Changing a helical minibinder against an HMA domain

The starting design was a 93-residue minibinder that laid two helices against an HMA domain-containing protein from Pseudomonadota. All structures and outcomes here came from computer prediction, with nothing measured at the bench.

Target sequence: MIFFIIGALPNAIAWAQESTTTVIQVDGLSCPFCTYGLEKQLKKVVGVGSVSIDMKEGKATITMQQSVDDSVLRQAVEKAGFTARNISHR

Starting binder: SNSSKSEARREFLRKAAEELRYLRRKLRRLKRGSGKDSREARRELQRQARDFSRAFRRQAADFEDEEDEEFERRVDEFERQIEEIEREIEELQ

Predicted complex (target, then binder):
């Protein structure tokens, strides 16, 4: 009986560790305190690595260490007191 | 731990105090200004104050489960000061 381990190539799939970049357009980032709070809430999301906020353009740029549903990101933005207008992935 | 959470509360209030000082400085400059340019500056300051108010309230809610009466008193005090600034901006019309 010959057993194929190809189906058990589990995770050579170590590529699953690759991070991606997501850009969130956010309304209401008109103050420095606003950016502090947004960064804090986004960093609480499991799978988010780094957060960079551009107040002038109203953008949050995040690295994703694992897949995260857009609805989770929108909820985090709303918890910080803002509205996500657009979410663009890499 | 409680000391890590206490540090987070202090930083939150510090950042909020910095924003209040910034808004008060802008409001003072706006009160000294004259002419029609002040209408646009007033609308921008009003938007900034409303954004701050919303952000402050939403973020303060993160700490409500932690039973800290002094922190809650400080939050109430900040909310009152934010409301005062908003009223002063409104009165410049």
């Amino acid at each position: 009986m010959i057993f194929f381990i190809i189906g058990a190539l589990p995770n050579a799939i170590a590529w699953a560790q690759e991070s991606t970049t997501t850009v969130i357009q956010v309304d209401g980032l008109s103050c420095p305190f606003c950016t502090y709070g947004l960064e804090k809430q986004l960093k609480k999301v499991v799978g988010v690595g780094s957060v960079s906020i551009d107040m002038k353009e109203g953008k949050a740029t995040i690295t994703m260490q694992q897949s995260v549903d857009d609805s989770v990101l929108r909820q985090a933005v709303e918890k910080a007191g803002f509205t996500a207008r657009n979410i663009s992935h890499r | 731990s409680n000391s890590s959470k206490s540090e987070a509360r202090r930083e939150f209030l510090r950042k909020a105090a910095e924003e209040l000082r910034y808004l008060r400085r802008k409001l003072r400059r706006l009160k000294r200004g004259s002419g029609k340019d002040s209408r646009e500056a007033r609308r921008e300051l009003q938007r900034q104050a409303r954004d701050f108010s919303r952000a402050f309230r939403r973020q303060a809610a993160d700490f409500e489960d932690e039973e800290d009466e002094e922190f809650e008193r400080r939050v109430d005090e900040f909310e009152r000061q934010i409301e005062e600034i908003e009223r002063e901006i409104e009165e410049l019309q």

The target's Phe33 sat at the center of the interface, surrounded by side chains from both binder helices. The first helix also met target Cys31 and Tyr36. The second ran from the target loop around Ser30, past Gly81 and Phe82, to the polar target residues Gln41 and Lys44.

1. The first mutant combined Glu11Asp, Lys15Arg and Ala16Leu in the first helix. Glu11 had touched target Tyr36, Ala16 target Phe33, and Lys15 both. Predicted binding was weaker. Asp11 hydrogen-bonded to Tyr36 and the other two kept their partners, but binder Phe56 lost Phe33 and binder Arg54 lost its hydrogen bond to target Gly81. The larger leucine may have shifted the packing.

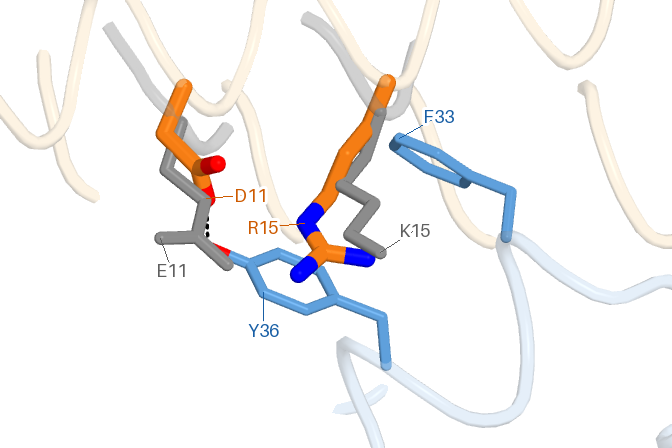
Lys15Arg and Glu11Asp beside target Phe33 and Tyr36, with old side chains gray, new ones orange and target residues blue. In every panel, a dashed line is a polar contact in that particular model; the text goes by what most predictions agree on, which may be fewer bonds.

2. Glu19Leu and Asp62Tyr replaced an acid in each helix. Glu19 had hydrogen-bonded to the backbone of target Phe33, while Asp62 had bonded to target Gln41 and formed a salt bridge with Lys44. The calculation strongly disfavored the pair and could not place the binder reliably. Removing two polar anchors at once was a plausible cause.

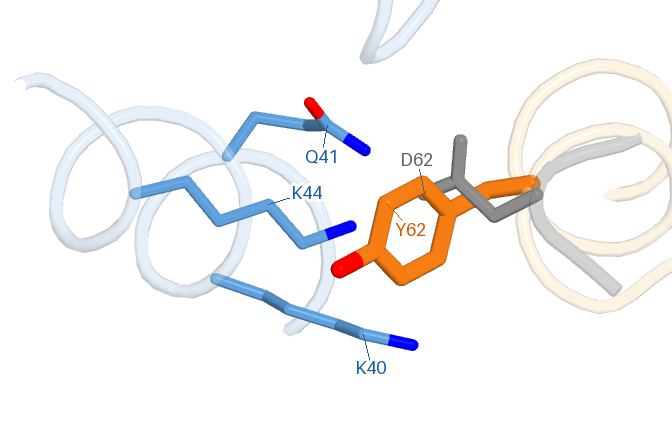
Asp62Tyr, overlaid on the earlier pose, near target Lys40, Gln41 and Lys44.

3. Lys15Met and Glu19Tyr altered neighboring turns of the first helix, which had met target Cys31, Phe33 and Tyr36. Predicted binding was much weaker. Met15 kept the lysine's partners and Tyr19 added target Pro32, but the backbone hydrogen bonds from binder positions 19 and 54 disappeared. Extra nonpolar contact apparently could not replace them.

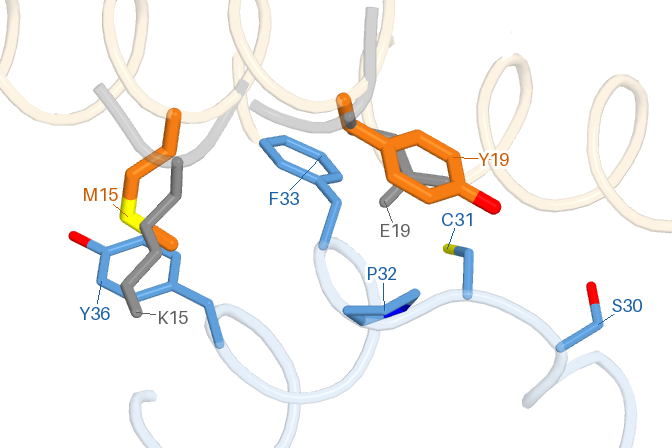
Glu19Tyr and Lys15Met with target Ser30, Cys31, Pro32, Phe33 and Tyr36.

4. Lys15Val and Glu19Phe replaced the same two residues beside target Phe33. This mutant was predicted to impair binding severely. Val15 still reached target Phe33 and Tyr36, and Phe19 lay against Cys31, Pro32 and Phe33. Its ring could not supply the glutamate's hydrogen bond, a likely cost, although the valine may have contributed.

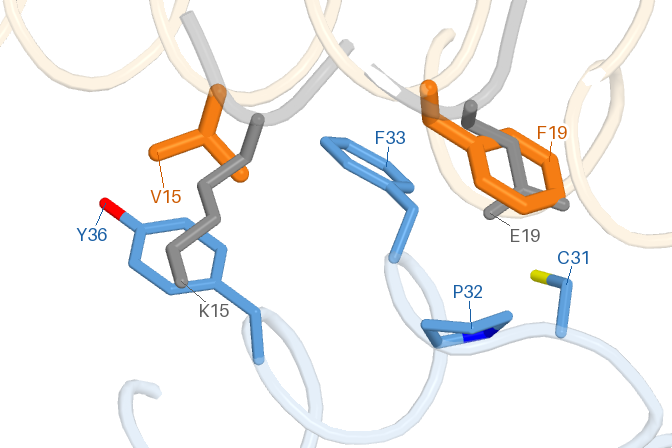
Glu19Phe and Lys15Val with target Cys31, Pro32, Phe33 and Tyr36.

5. Glu11Ile, Ala16Ser and Asp51Ala came together. The first two sites had touched target Tyr36 and Phe33 respectively, while Asp51, in the second helix, had met target Gly28 and hydrogen-bonded to Ser30. The calculation disfavored the mutant. Ile11 retained Tyr36, but Ser16 only grazed Phe33 and Ala51 hardly reached the target. Losing the bond to Ser30 may explain part of the decline.

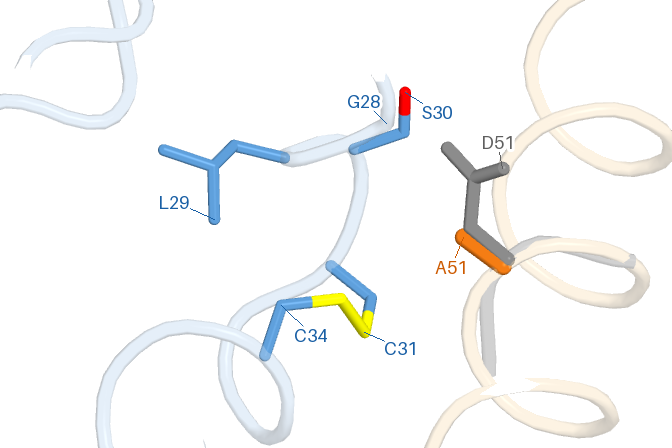
Asp51Ala beside target Gly28, Leu29, Ser30, Cys31 and Cys34.

6. Ala16Glu, Gln59Ser and Asp62Gln spanned both helices. Ala16 and Gln59 had flanked target Phe33, and Asp62 had engaged target Gln41 and Lys44. Predicted binding was far weaker, and no dependable arrangement emerged. A charge beside the aromatic ring, a shorter residue at 59 or the missing acid at 62 could each have been responsible.

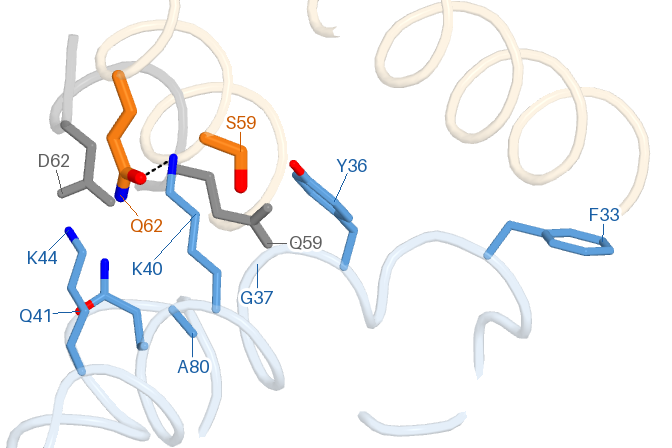
Asp62Gln and Gln59Ser with target residues including Phe33, Gly37, Gln41 and Lys44.

7. Tyr22Leu changed a first-helix residue that had made no consistent contact with the target. It was predicted to improve binding, and the mutant became the incumbent, the best design so far and the base for further changes. Leu22 rested against target Pro32, although binder Gln48 lost its hydrogen bond to the backbone of target Ser30. The smaller leucine probably fitted the proline's nonpolar ring more easily.

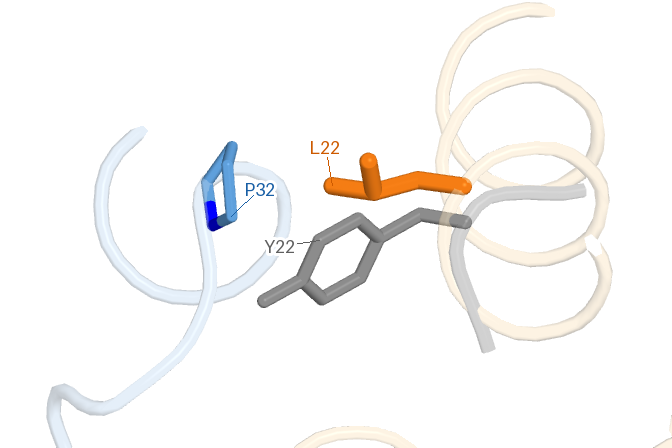
Tyr22Leu beside target Pro32.

8. Glu11Asn, Phe56Tyr and Gln59Phe followed. Glu11 had touched target Tyr36 and the other two target Phe33, with Gln59 also meeting Gly37 and bonding to the backbone of Ala80. The mutant was heavily disfavored by the calculation, which left its position uncertain. Added bulk around Phe33 was one possible reason.

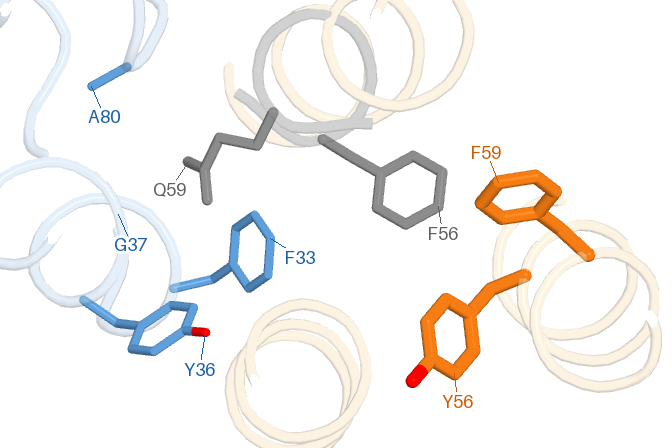
Gln59Phe and Phe56Tyr, overlaid on the earlier pose, with target Phe33, Tyr36, Gly37 and Ala80.

9. Phe12Trp and Lys15Val changed two neighbors of target Phe33, while Asp62Tyr changed the partner of target Gln41 and Lys44. Predicted binding was much weaker than the incumbent's. Trp12 and Val15 each contacted target Phe33 and Tyr36, but Tyr62 merely brushed the aspartate's former partners. The lost salt bridge and hydrogen bond were the most visible suspects.

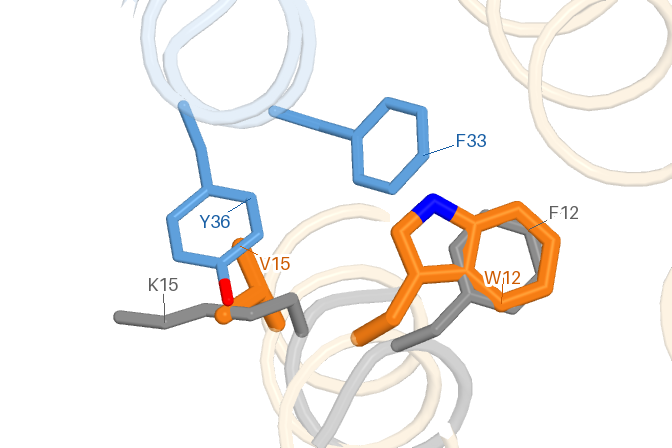
Lys15Val and Phe12Trp with target Phe33 and Tyr36.

10. Ala55Ser and Arg58Ala lay in the second helix. Ala55 had touched target Phe33 and Phe82, and Arg58 had reached target Gly81 and the backbone of Glu78. The calculation favored the pair, and both joined Leu22 in the incumbent. Ser55 added target Cys34, Ala58 met target Ala80, and binder Gln59 gained contact with Tyr36 and a hydrogen bond to the Phe33 backbone. Two small side chains may have let the helix settle more snugly.

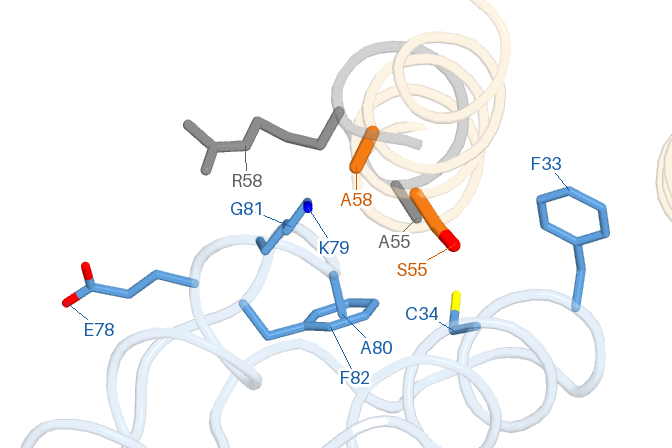
Ala55Ser and Arg58Ala with target Phe33, Cys34 and Glu78 through Phe82.

11. Glu11Asp shortened a side chain beside target Tyr36, and Arg54Glu reversed a charge beside target Gly81. Together they were predicted to impair binding. Asp11 had no lasting partner, Glu54 only skimmed Gly81, and binder Gln59 lost Tyr36. The edges of the interface seemed to have loosened.

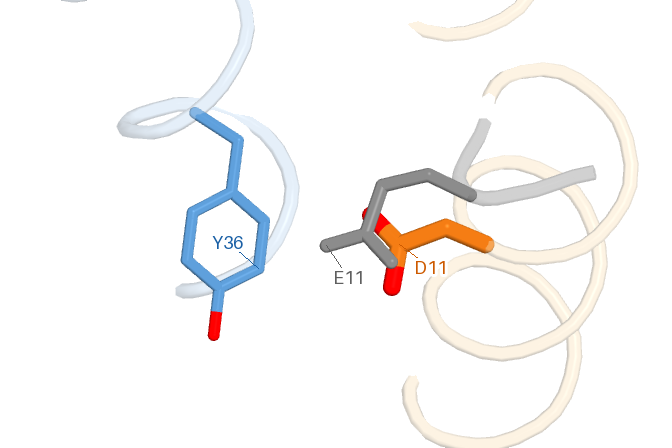
Glu11Asp near target Tyr36.

12. Glu19Thr alone replaced the acid that had touched target Cys31 and bonded to the Phe33 backbone. Predicted binding was essentially unchanged, so the incumbent stayed. Thr19 preserved those interactions, while contacts elsewhere were both gained and lost. This suggested that position 19 needed a hydrogen-bonding group more than a negative charge.

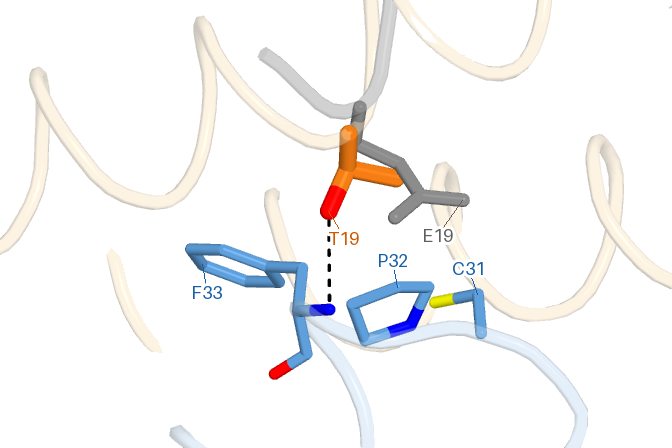
Glu19Thr with target Cys31, Pro32 and Phe33.

13. Gln48Gly, Arg54Thr and Ser55Met ran along the second helix. Gln48 had touched target Ser30, Arg54 target Gly81, and Ser55 target Phe33, Cys34 and Phe82. The calculation strongly disfavored them. Met55 also reached target Gly37 and Ala80, but Gly48 and Thr54 made only faint contact, and binder Gln59 lost its backbone hydrogen bond. Methionine may have wedged the surfaces apart, and glycine may have destabilized the helix.

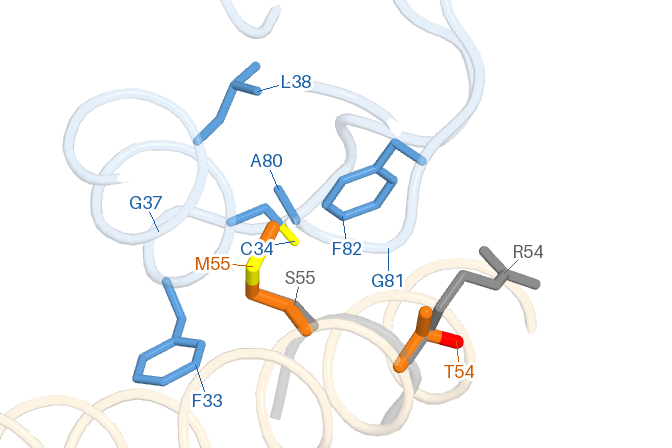
Ser55Met and Arg54Thr with target residues including Phe33, Cys34, Gly81 and Phe82.

14. Lys15His, Glu19Thr and Gln59Glu changed three residues around target Phe33, the latter two having bonded to its backbone. Predicted binding was stronger, and all three entered the incumbent. His15 and Thr19 kept their predecessors' contacts. Glu59 gave up its backbone bond and target Tyr36 but gained a salt bridge with target Lys40 and a hydrogen bond to Gln41. An acid plausibly suited this lysine-bearing helix, although its contribution was not isolated.

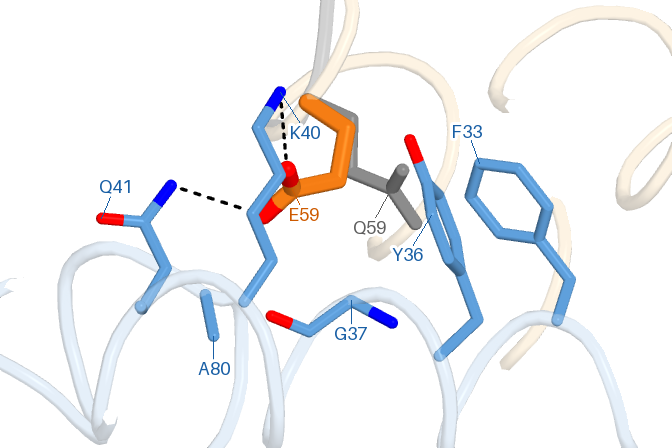
Gln59Glu with target residues including Phe33, Gly37, Lys40 and Gln41.

15. Asp51Trp and Glu59Asn replaced the acids that had bonded to target Ser30 and Lys40, respectively. The mutant was predicted to impair binding greatly. Trp51 spread over target Asp27, Gly28 and Phe82 without bonding to Ser30. Asn59 kept Gln41 but lost Lys40, and binder Asp62 lost a salt bridge with target Lys79. New backbone bonds to target Ala80 apparently did not compensate.

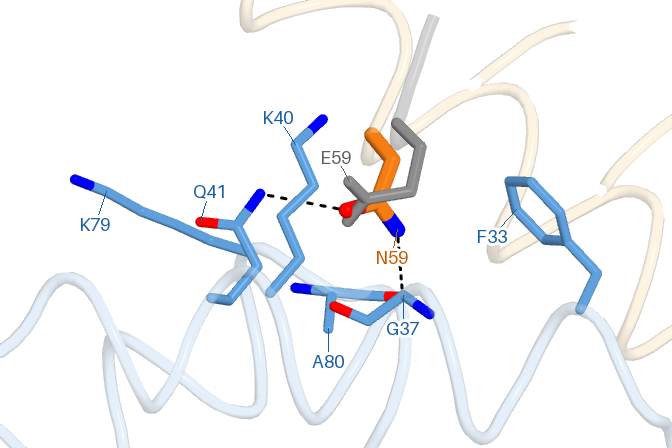
Glu59Asn with target residues including Lys40, Gln41, Lys79 and Ala80.

16. Phe52Tyr added a hydroxyl to a second-helix ring that had rested against target Cys31 and Phe33. Predicted binding was far weaker, with no trustworthy placement from which to read contacts. This nonpolar spot probably lacked room or a bonding partner for the hydroxyl.

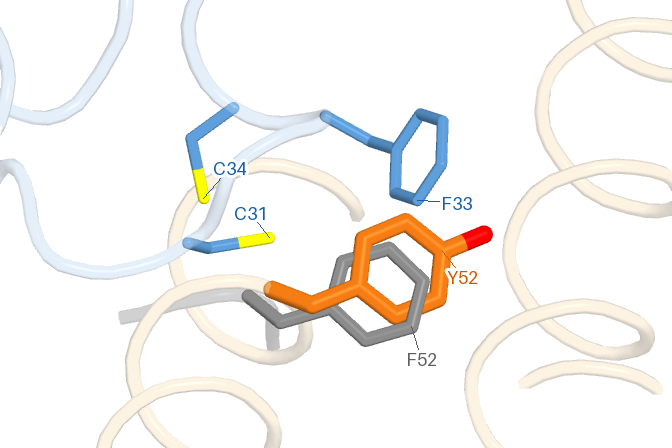
Phe52Tyr with target Cys31, Phe33 and Cys34.

The best design was mutant 14, which carried Lys15His, Glu19Thr, Tyr22Leu, Ala55Ser, Arg58Ala and Gln59Glu. Its interface was modelled with confidence, and its predicted binding was far stronger than the starting design's.

Final binder: SNSSKSEARREFLRHAAETLRLLRRKLRRLKRGSGKDSREARRELQRQARDFSRSFRAEAADFEDEEDEEFERRVDEFERQIEEIEREIEELQ

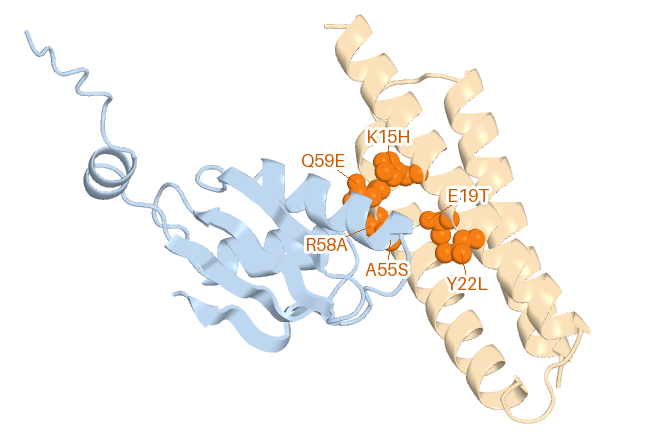
The final complex, with the target pale blue, the binder pale orange and side chains that differ from the start as orange spheres.

The predictions favored a binder that enclosed target Phe33 with phenylalanines at 12, 52 and 56 and small residues at 16 and 55. Around that core, binder His15 covered target Tyr36, Leu22 met target Pro32, and Ala58 sat against target Ala80. They also favored hydrogen-bonding side chains: threonine or glutamate at 19 for the Phe33 backbone, and Gln48 and Asp51 for target Ser30. Acids at 59 and 62 matched the target's Lys40, Gln41, Lys44 and Lys79.

The clearest thing to avoid was tyrosine at binder position 52, which was disfavored on its own. The predictions also went against leucine or aromatic residues at 19, bulky ones at 16 or 55, and removal of the acids at 51, 59 or 62, though those lessons were less certain because each came from mutants with several changes.